# Side-chain replacements in a minibinder for ferrous iron transport protein A

The target is ferrous iron transport protein A from Bacillales; the sequence used may represent one domain of it.

Target sequence: MGRYSIPLSKCTSGDNVEVIEIAVEGVLRRRLLDLGFVKGAKVDVLQKSPLGDPVAYRVKGTIIALRQEESSKIFVTKCEEKRNDHI

The site spans strand residues (Q47, K48, V55, A56 and T62 to L66), loop residues (S49, P50, L51, D53, P54 and R67) and helical residues (R31, D34 and L35). The binder is a 91-residue miniprotein.

Starting binder sequence: SKKARSQKFLKDIIAQLKWIIKFLKIIKAAYKTQKNKDYYQEGIDGAEELLAEVQKKYKDGVILTKDDVKDIKARVAKAVDAVENLPTDSQ

Predicted starting complex, target first:
């Protein structure tokens, strides 16, 4: 267990993440895959609605809103943007 | 007070509906087919109707019953379903 993945639903606004696994099933799974929610895809966590759910995300230039029921079944890891050692 | 709780609930719902309507309009603009546009327009119309009702109740200081709260929540949930439910047709 050397991998750090969390449910997308646990991410906060401004996070940039990479999809590790999609456990969503059925018709919604197909739709997410067609939008580019596939293993390795980059997802930006945009904003929570005022009541905290749903939350808006960006994938491949498209914006979608997902409820926690669905986003809790999408597992991601946070992207590392820079390293202090390269100065 | 019951009135204060109703006012807070209504204020929160107003903010939520405005967010949903804005998002539905963005999604509608992204689709090309009239069938997909009509689907989202139906959701927009329903959400805007509810927004007007809730704004009037807020302005008038209405005290909500438990049934009123349940009905409003169900209608908001329907609007959320529309935001999340993407057609399988090509864009």
């Amino acid at each position: 267990m050397g991998r750090y993945s969390i449910p997308l639903s646990k991410c906060t606004s401004g996070d940039n993440v990479e999809v590790i696994e999609i456990a969503v099933e059925g018709v919604l799974r197909r739709r997410l895959l067609d939008l580019g929610f596939v293993k390795g895809a980059k997802v930006d966590v945009l904003q929570k609605s005022p009541l905290g759910d749903p939350v808006a995300y960006r994938v491949k230039g498209t914006i979608i809103a997902l409820r926690q029921e669905e986003s809790s079944k999408i597992f991601v890891t946070k992207c590392e943007e820079k390293r202090n050692d390269h100065i | 007070s019951k009135k204060a709780r109703s006012q807070k609930f209504l204020k929160d719902i107003i903010a939520q509906l405005k967010w949903i309507i804005k998002f539905l309009k963005i999604i509608k603009a992204a689709y090309k087919t009239q069938k997909n546009k009509d689907y989202y327009q139906e959701g927009i119309d329903g959400a805007e109707e509810l927004l007007a009702e809730v704004q009037k109740k807020y302005k008038d200081g209405v005290i909500l019953t438990k049934d009123d709260v349940k009905d409003i929540k169900a209608r908001v949930a329907k609007a959320v379903d529309a935001v999340e439910n993407l057609p399988t047709d090509s864009q």

In the starting design, binder helix 1 brings D12, A15 and Q16 to the target loop around L51, lays W19 across that loop and the adjoining strands, and sets F23 against target A56, I63 and A65. Binder helix 3 presents V80, D81, V83 and E84 to the region of target A65 to R67, and binder L86, in the following loop, reaches target R31, L35 and I64.

All structures and outcomes here are computed predictions, not laboratory measurements. Each mutant is made from the running best and compared with it.

## 1. I13→R

Due to I13→R, the predicted interaction is undermined. Binder I13, in helix 1, only grazes target L51, yet the arginine mutant cannot be placed reliably on the target. So marginal a contact does not explain the loss, although a long, charged side chain may be hard to accommodate here. The starting design remains the running best.

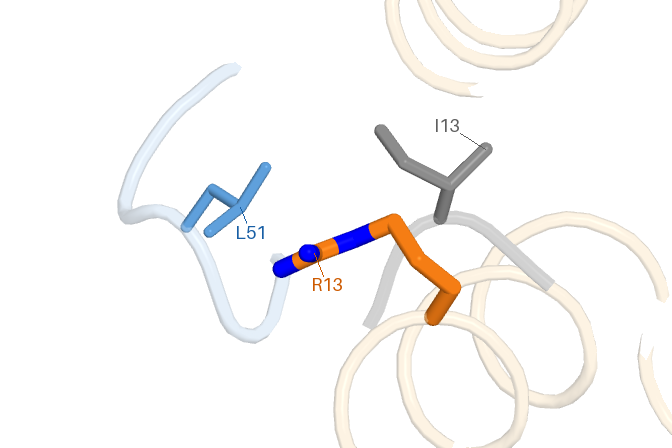
I13→R beside target L51, with the old side chain in gray, the new one in orange and target residues in blue. Dashes in these pictures mark polar contacts in a single prediction; the description keeps to bonds found in a majority of the models.

## 2. A77→E

Once A77→E is introduced, the modelled interaction strengthens greatly. Binder A77, in helix 3, has no consistent contact with the target. Glutamate forms a salt bridge with target R67, along with a hydrogen bond involving backbone. Its length and negative charge probably let it join binder D81 and E84 in engaging this arginine. The mutant becomes the running best.

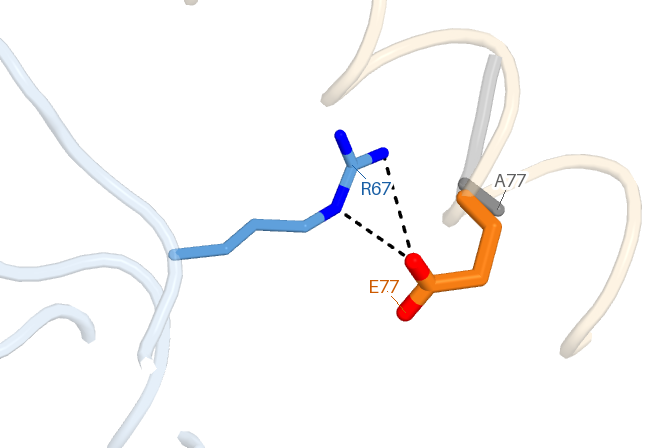
A77→E with target R67.

## 3. V83→L

The verdict on V83→L is much improved predicted binding. Both valine and leucine at this helix 3 position rest against target A65, so the gain involves no new partner. Leucine reaches farther and suits a helix better than β-branched valine, and either property could improve the fit against the small alanine. L83 is carried forward with E77.

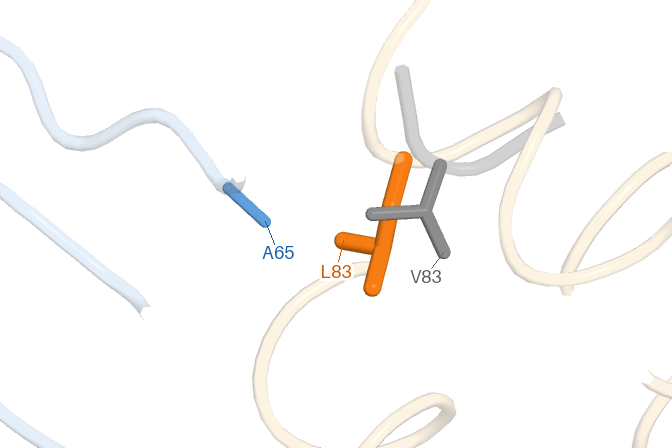
V83→L with target A65.

## 4. Q16→R

Due to Q16→R, the computed interaction is severely undermined. Binder Q16, in helix 1, hydrogen-bonds to target S49 and the backbone of L51 and D53, while lying against L51. With arginine, no dependable arrangement of the complex emerges. Glutamine's amide both donates and accepts hydrogen bonds, and the longer, donor-only arginine side chain probably cannot match the loop in the same way. Q16 is retained.

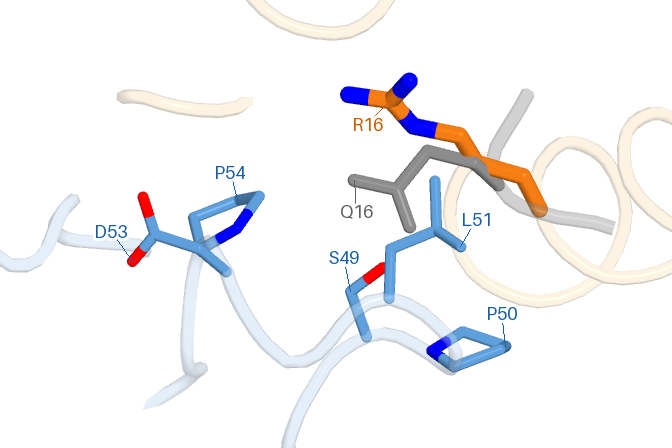
Q16→R with target S49, P50, L51, D53 and P54.

## 5. Q16→N

Once Q16→N is introduced, the predicted interaction weakens sharply. Asparagine keeps the hydrogen bond to target S49 and the contact with L51, but loses the bonds to the backbone of L51 and D53. A new bond from binder W19 to the backbone of target K48 does not compensate. The amide is the same but sits on an arm one carbon shorter, which suggests that reach matters as well as chemistry. Q16 stays.

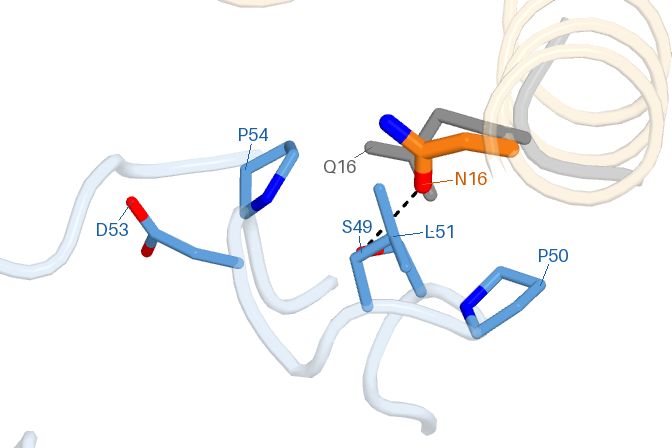
Q16→N with target S49, P50, L51, D53 and P54.

## 6. L86→F

The verdict on L86→F is essentially unchanged predicted binding. In the running best, binder loop residue L86 lies against target L35 and I64 and forms a backbone hydrogen bond to R31. Phenylalanine preserves that bond and the L35 contact but trades I64 for packing against R31, which binder T88 now also touches. These changes appear to balance, and L86 is kept.

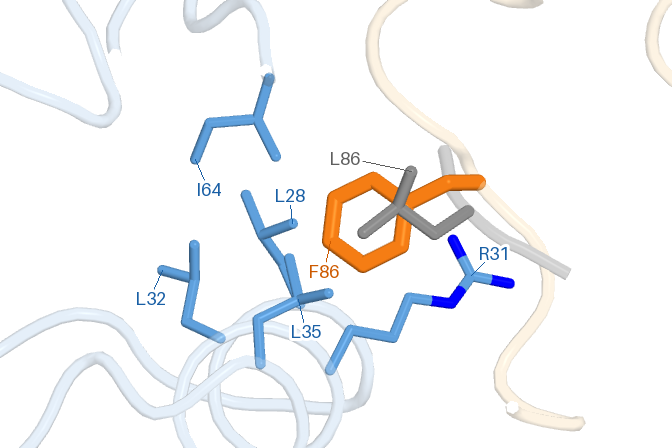
L86→F with target L28, R31, L32, L35 and I64.

## 7. L86→W

With L86→W, the modelled interaction is largely undisturbed. Tryptophan retains leucine's backbone hydrogen bond to target R31 and its contacts with L35 and I64, and spreads onto R31, L32 and L66. The wider footprint brings no clear advantage, perhaps because fixing a bulky ring on a loop near the chain's end carries its own cost. The running best is unchanged.

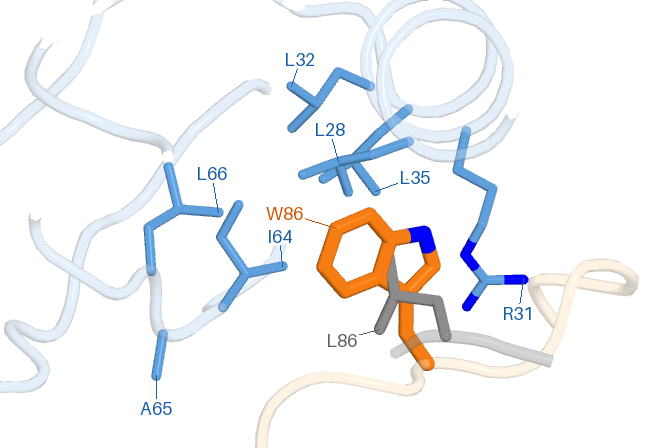
L86→W with target L28, R31, L32, L35, I64, A65 and L66.

## 8. L83→I

Once L83→I is introduced, the computed interaction weakens greatly. Isoleucine meets target A65 as leucine does, and binder T88 gains a contact with target R31, so the contacts do not account for the result. Isoleucine and valine both branch at the β-carbon and both fare far worse than leucine here, which points to shape or helix preference rather than size. L83 is retained.

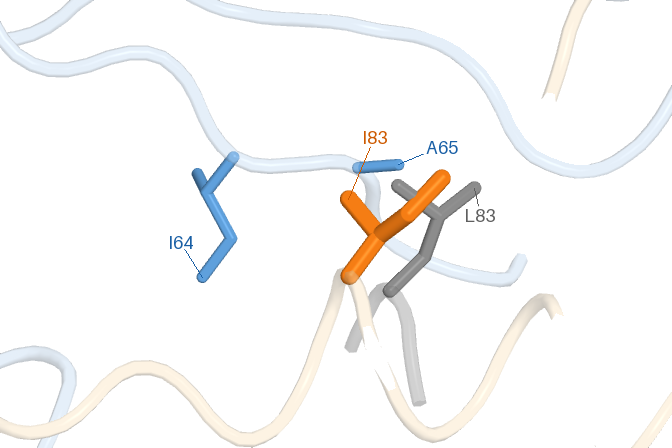
L83→I with target I64 and A65.

## 9. L86→Y

The verdict on L86→Y is little change in expected binding. Tyrosine maintains the backbone hydrogen bond to target R31 and the contact with L35, but gives up I64. Leucine and all the aromatic replacements share those retained features, which may be why they perform alike. L86 stays in the running best.

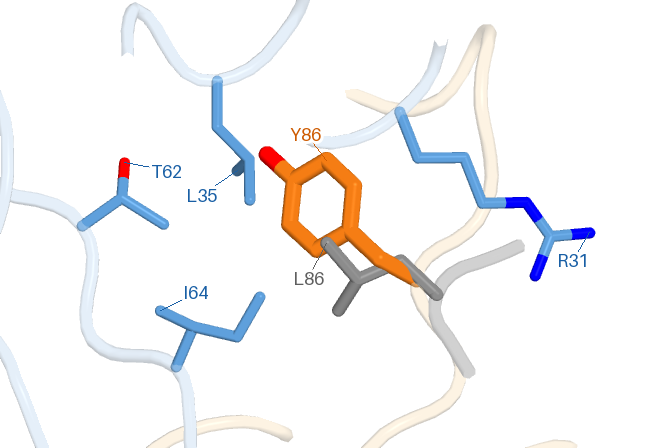
L86→Y with target R31, L35, T62 and I64.

## 10. N85→E

With N85→E, the predicted interaction is essentially undisturbed. Binder N85, in the loop after helix 3, only brushes target R31, whereas glutamate forms a salt bridge with it. An ion pair on a mobile loop may gain little over the hydration of the separate charges. The replacement is not adopted.

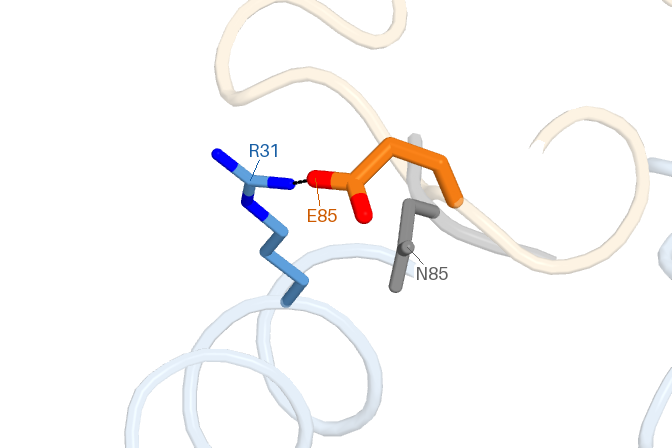
N85→E with target R31.

## 11. P87→D

Once P87→D is introduced, the modelled interaction persists at about the same strength. Binder loop residue P87 has only a glancing contact with target R31, and aspartate lies against target V27 instead. Binder L86 meanwhile leaves target L35 and I64 for L28. Removing proline's backbone constraint may let the loop settle into a different, comparably favorable position. P87 is kept.

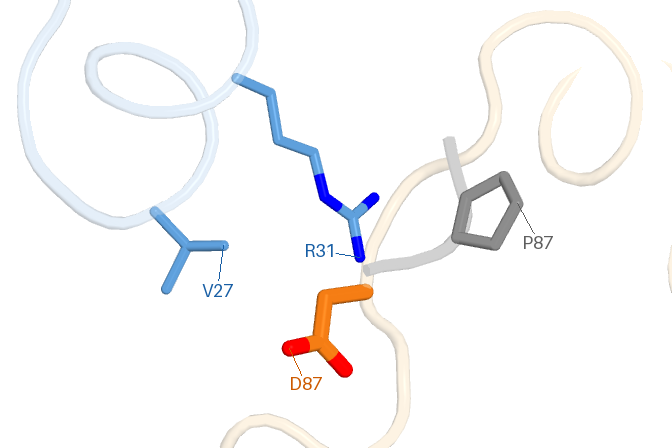
P87→D with target V27 and R31, the old binder superimposed on the new pose.

## 12. D81→Q

The verdict on D81→Q is reduced predicted binding. Binder D81, in helix 3, forms a salt bridge with target R67, which neutral glutamine scarcely contacts. Binder E77 also loses its backbone hydrogen bond to R67, and binder E84 its contact with target L66. The negative charge therefore seems to help seat this stretch of helix. D81 is retained.

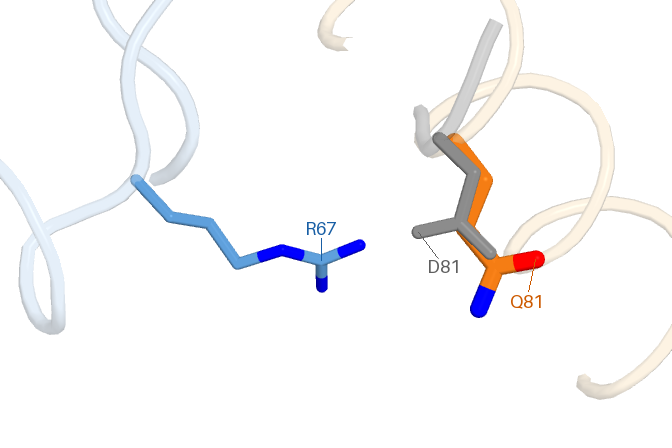
D81→Q with target R67.

## 13. W19→Q

Due to W19→Q, the computed interaction is badly undermined. Binder W19, in helix 1, hydrogen-bonds to target Q47 and covers Q47, K48, S49, P50, P54 and A56. The glutamine mutant has no well-defined placement on the target. Glutamine can still donate a hydrogen bond, so the likelier deficit is the broad, flat surface of the indole ring. W19 stays.

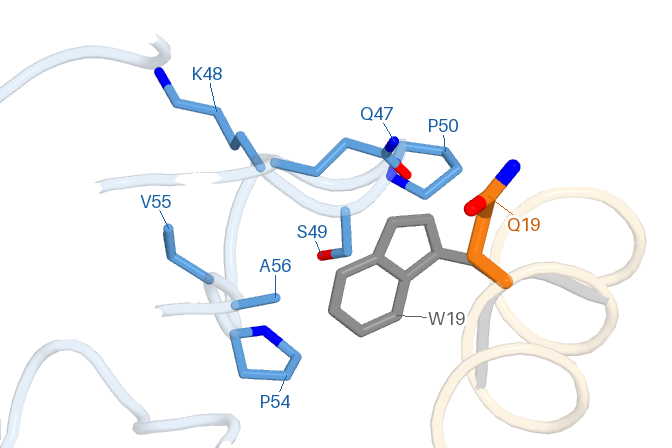
W19→Q with target Q47 to P50 and P54 to A56, the mutant superimposed on the earlier design's pose.

## 14. N85→H

Once N85→H is introduced, the predicted strength of the interaction persists almost unaltered. Histidine turns asparagine's faint contact with target R31 into a hydrogen bond. As with glutamate, an added polar contact from this loop position seems to be worth little, possibly because water competes for it. N85 is kept.

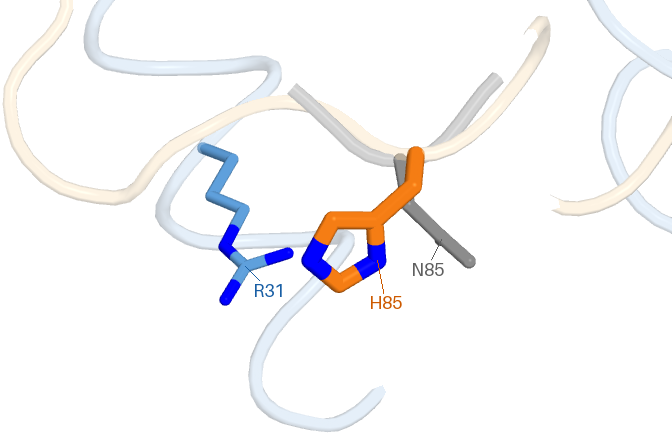
N85→H with target R31.

## 15. V80→A

The verdict on V80→A is roughly unchanged modelled binding. Binder V80, in helix 3, rests against target P54 and R67, while alanine makes no lasting contact. Binder E77 and D81 also lose their bonds to R67. In exchange, binder L83 forms a backbone-to-backbone hydrogen bond with target A65, and binder E84 comes to lie against that alanine. The smaller side chain may allow the helix to reseat, offsetting the losses. V80 is retained.

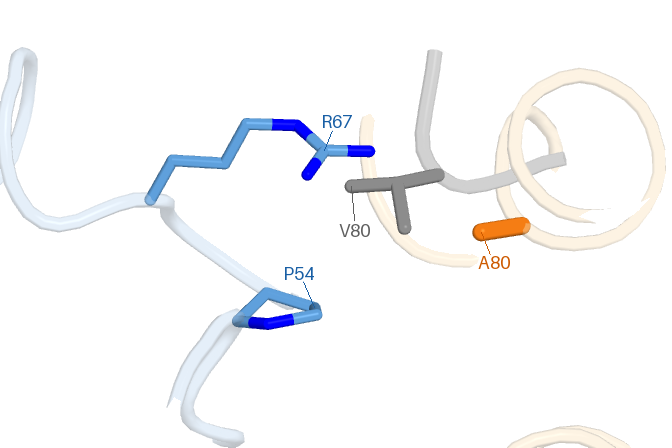
V80→A with target P54 and R67.

## 16. W19→N

Due to W19→N, the predicted interaction is severely undermined. Tryptophan spans the target surface from Q47 to P50 and across to P54 and A56, whereas the asparagine mutant yields no trustworthy bound structure. Together with the glutamine result, this suggests that a small polar amide cannot stand in for the large ring. The running best keeps W19.

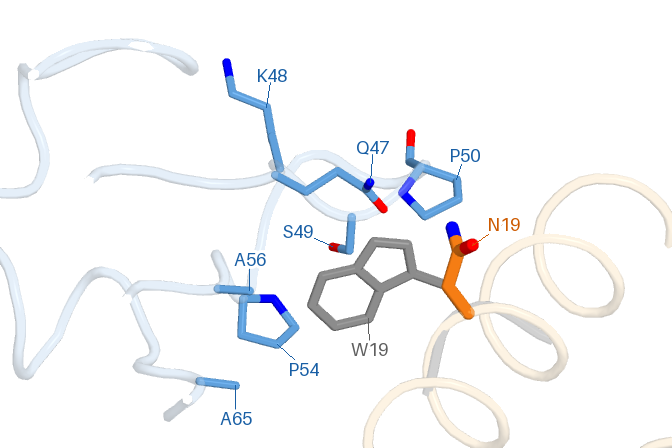
W19→N with target Q47 to P50, P54, A56 and A65, the mutant superimposed on the earlier design's pose.

## 17. I13→V

Once I13→V is introduced, the computed interaction persists much as before. The shorter valine gives up isoleucine's marginal contact with target L51 at no evident cost. The earlier setback with arginine thus more likely reflects its charge or bulk than the loss of that contact. I13 stays.

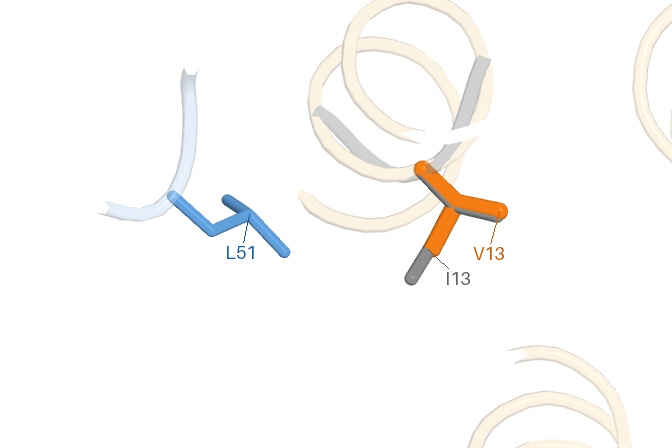
I13→V with target L51.

## 18. E84→T

The verdict on E84→T is improved predicted binding. Binder E84, in helix 3, touches target L28 and L66, forms a salt bridge with R67 and hydrogen-bonds to its backbone, but also lies near the negative charge of target E70. Threonine forgoes those bonds and nestles against target P54, A65, L66 and R67, while binder I27 gains a contact with target I64. Relief of charge repulsion and a closer fit may both contribute. The mutant becomes the running best.

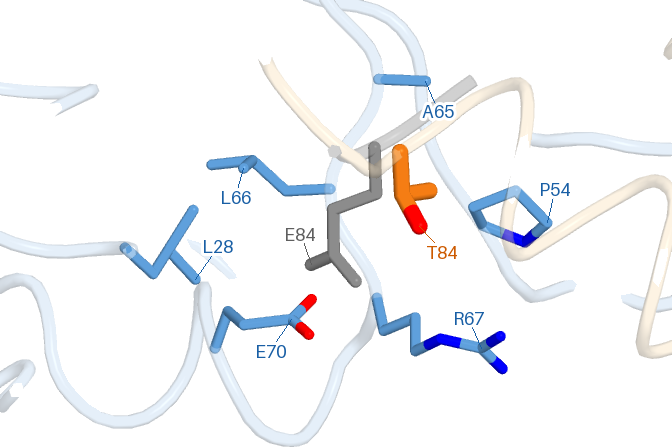
E84→T with target L28, P54, A65, L66, R67 and E70.

## The best design and the target's preferences

The best design overall carries A77→E + V83→L + E84→T. It is predicted to bind far better than the starting design, and its interface is modelled with confidence.

Final binder sequence: SKKARSQKFLKDIIAQLKWIIKFLKIIKAAYKTQKNKDYYQEGIDGAEELLAEVQKKYKDGVILTKDDVKDIKARVEKAVDALTNLPTDSQ

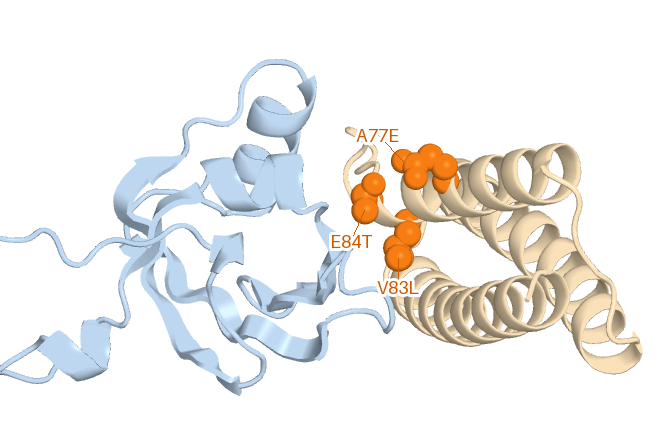
The final complex, with the target in pale blue, the binder in pale orange and the side chains that differ from the start as orange spheres.

On binder helix 1, the predictions favor glutamine at 16, whose amide reaches the backbone of the target loop around L51, and tryptophan at 19, whose ring covers the surface around target Q47, P50 and P54. Arginine or asparagine at 16 and glutamine or asparagine at 19 are strongly disfavored. Position 13 accepts isoleucine or valine but fares worse with arginine. Binder D12, A15, K22, F23 and I27 also contact the target in the final model, although no mutant tests their importance.

On binder helix 3, the predictions favor acidic side chains at 77 and 81, facing target R67, but compact, neutral threonine over glutamate at 84, where the acid would approach target E70. Position 83 does best with leucine against target A65, and β-branched valine and isoleucine are to be avoided there. Position 80 tolerates alanine as well as valine, with rearranged contacts.

The binder loop at 85 to 87 is permissive: leucine or an aromatic residue serves about equally at 86, and extra polar bonds from 85 to target R31 bring no clear gain. Overall, the predictions favor preserving binder Q16 and W19, placing leucine at 83, and complementing target R67 with negative charge while keeping that charge away from target E70.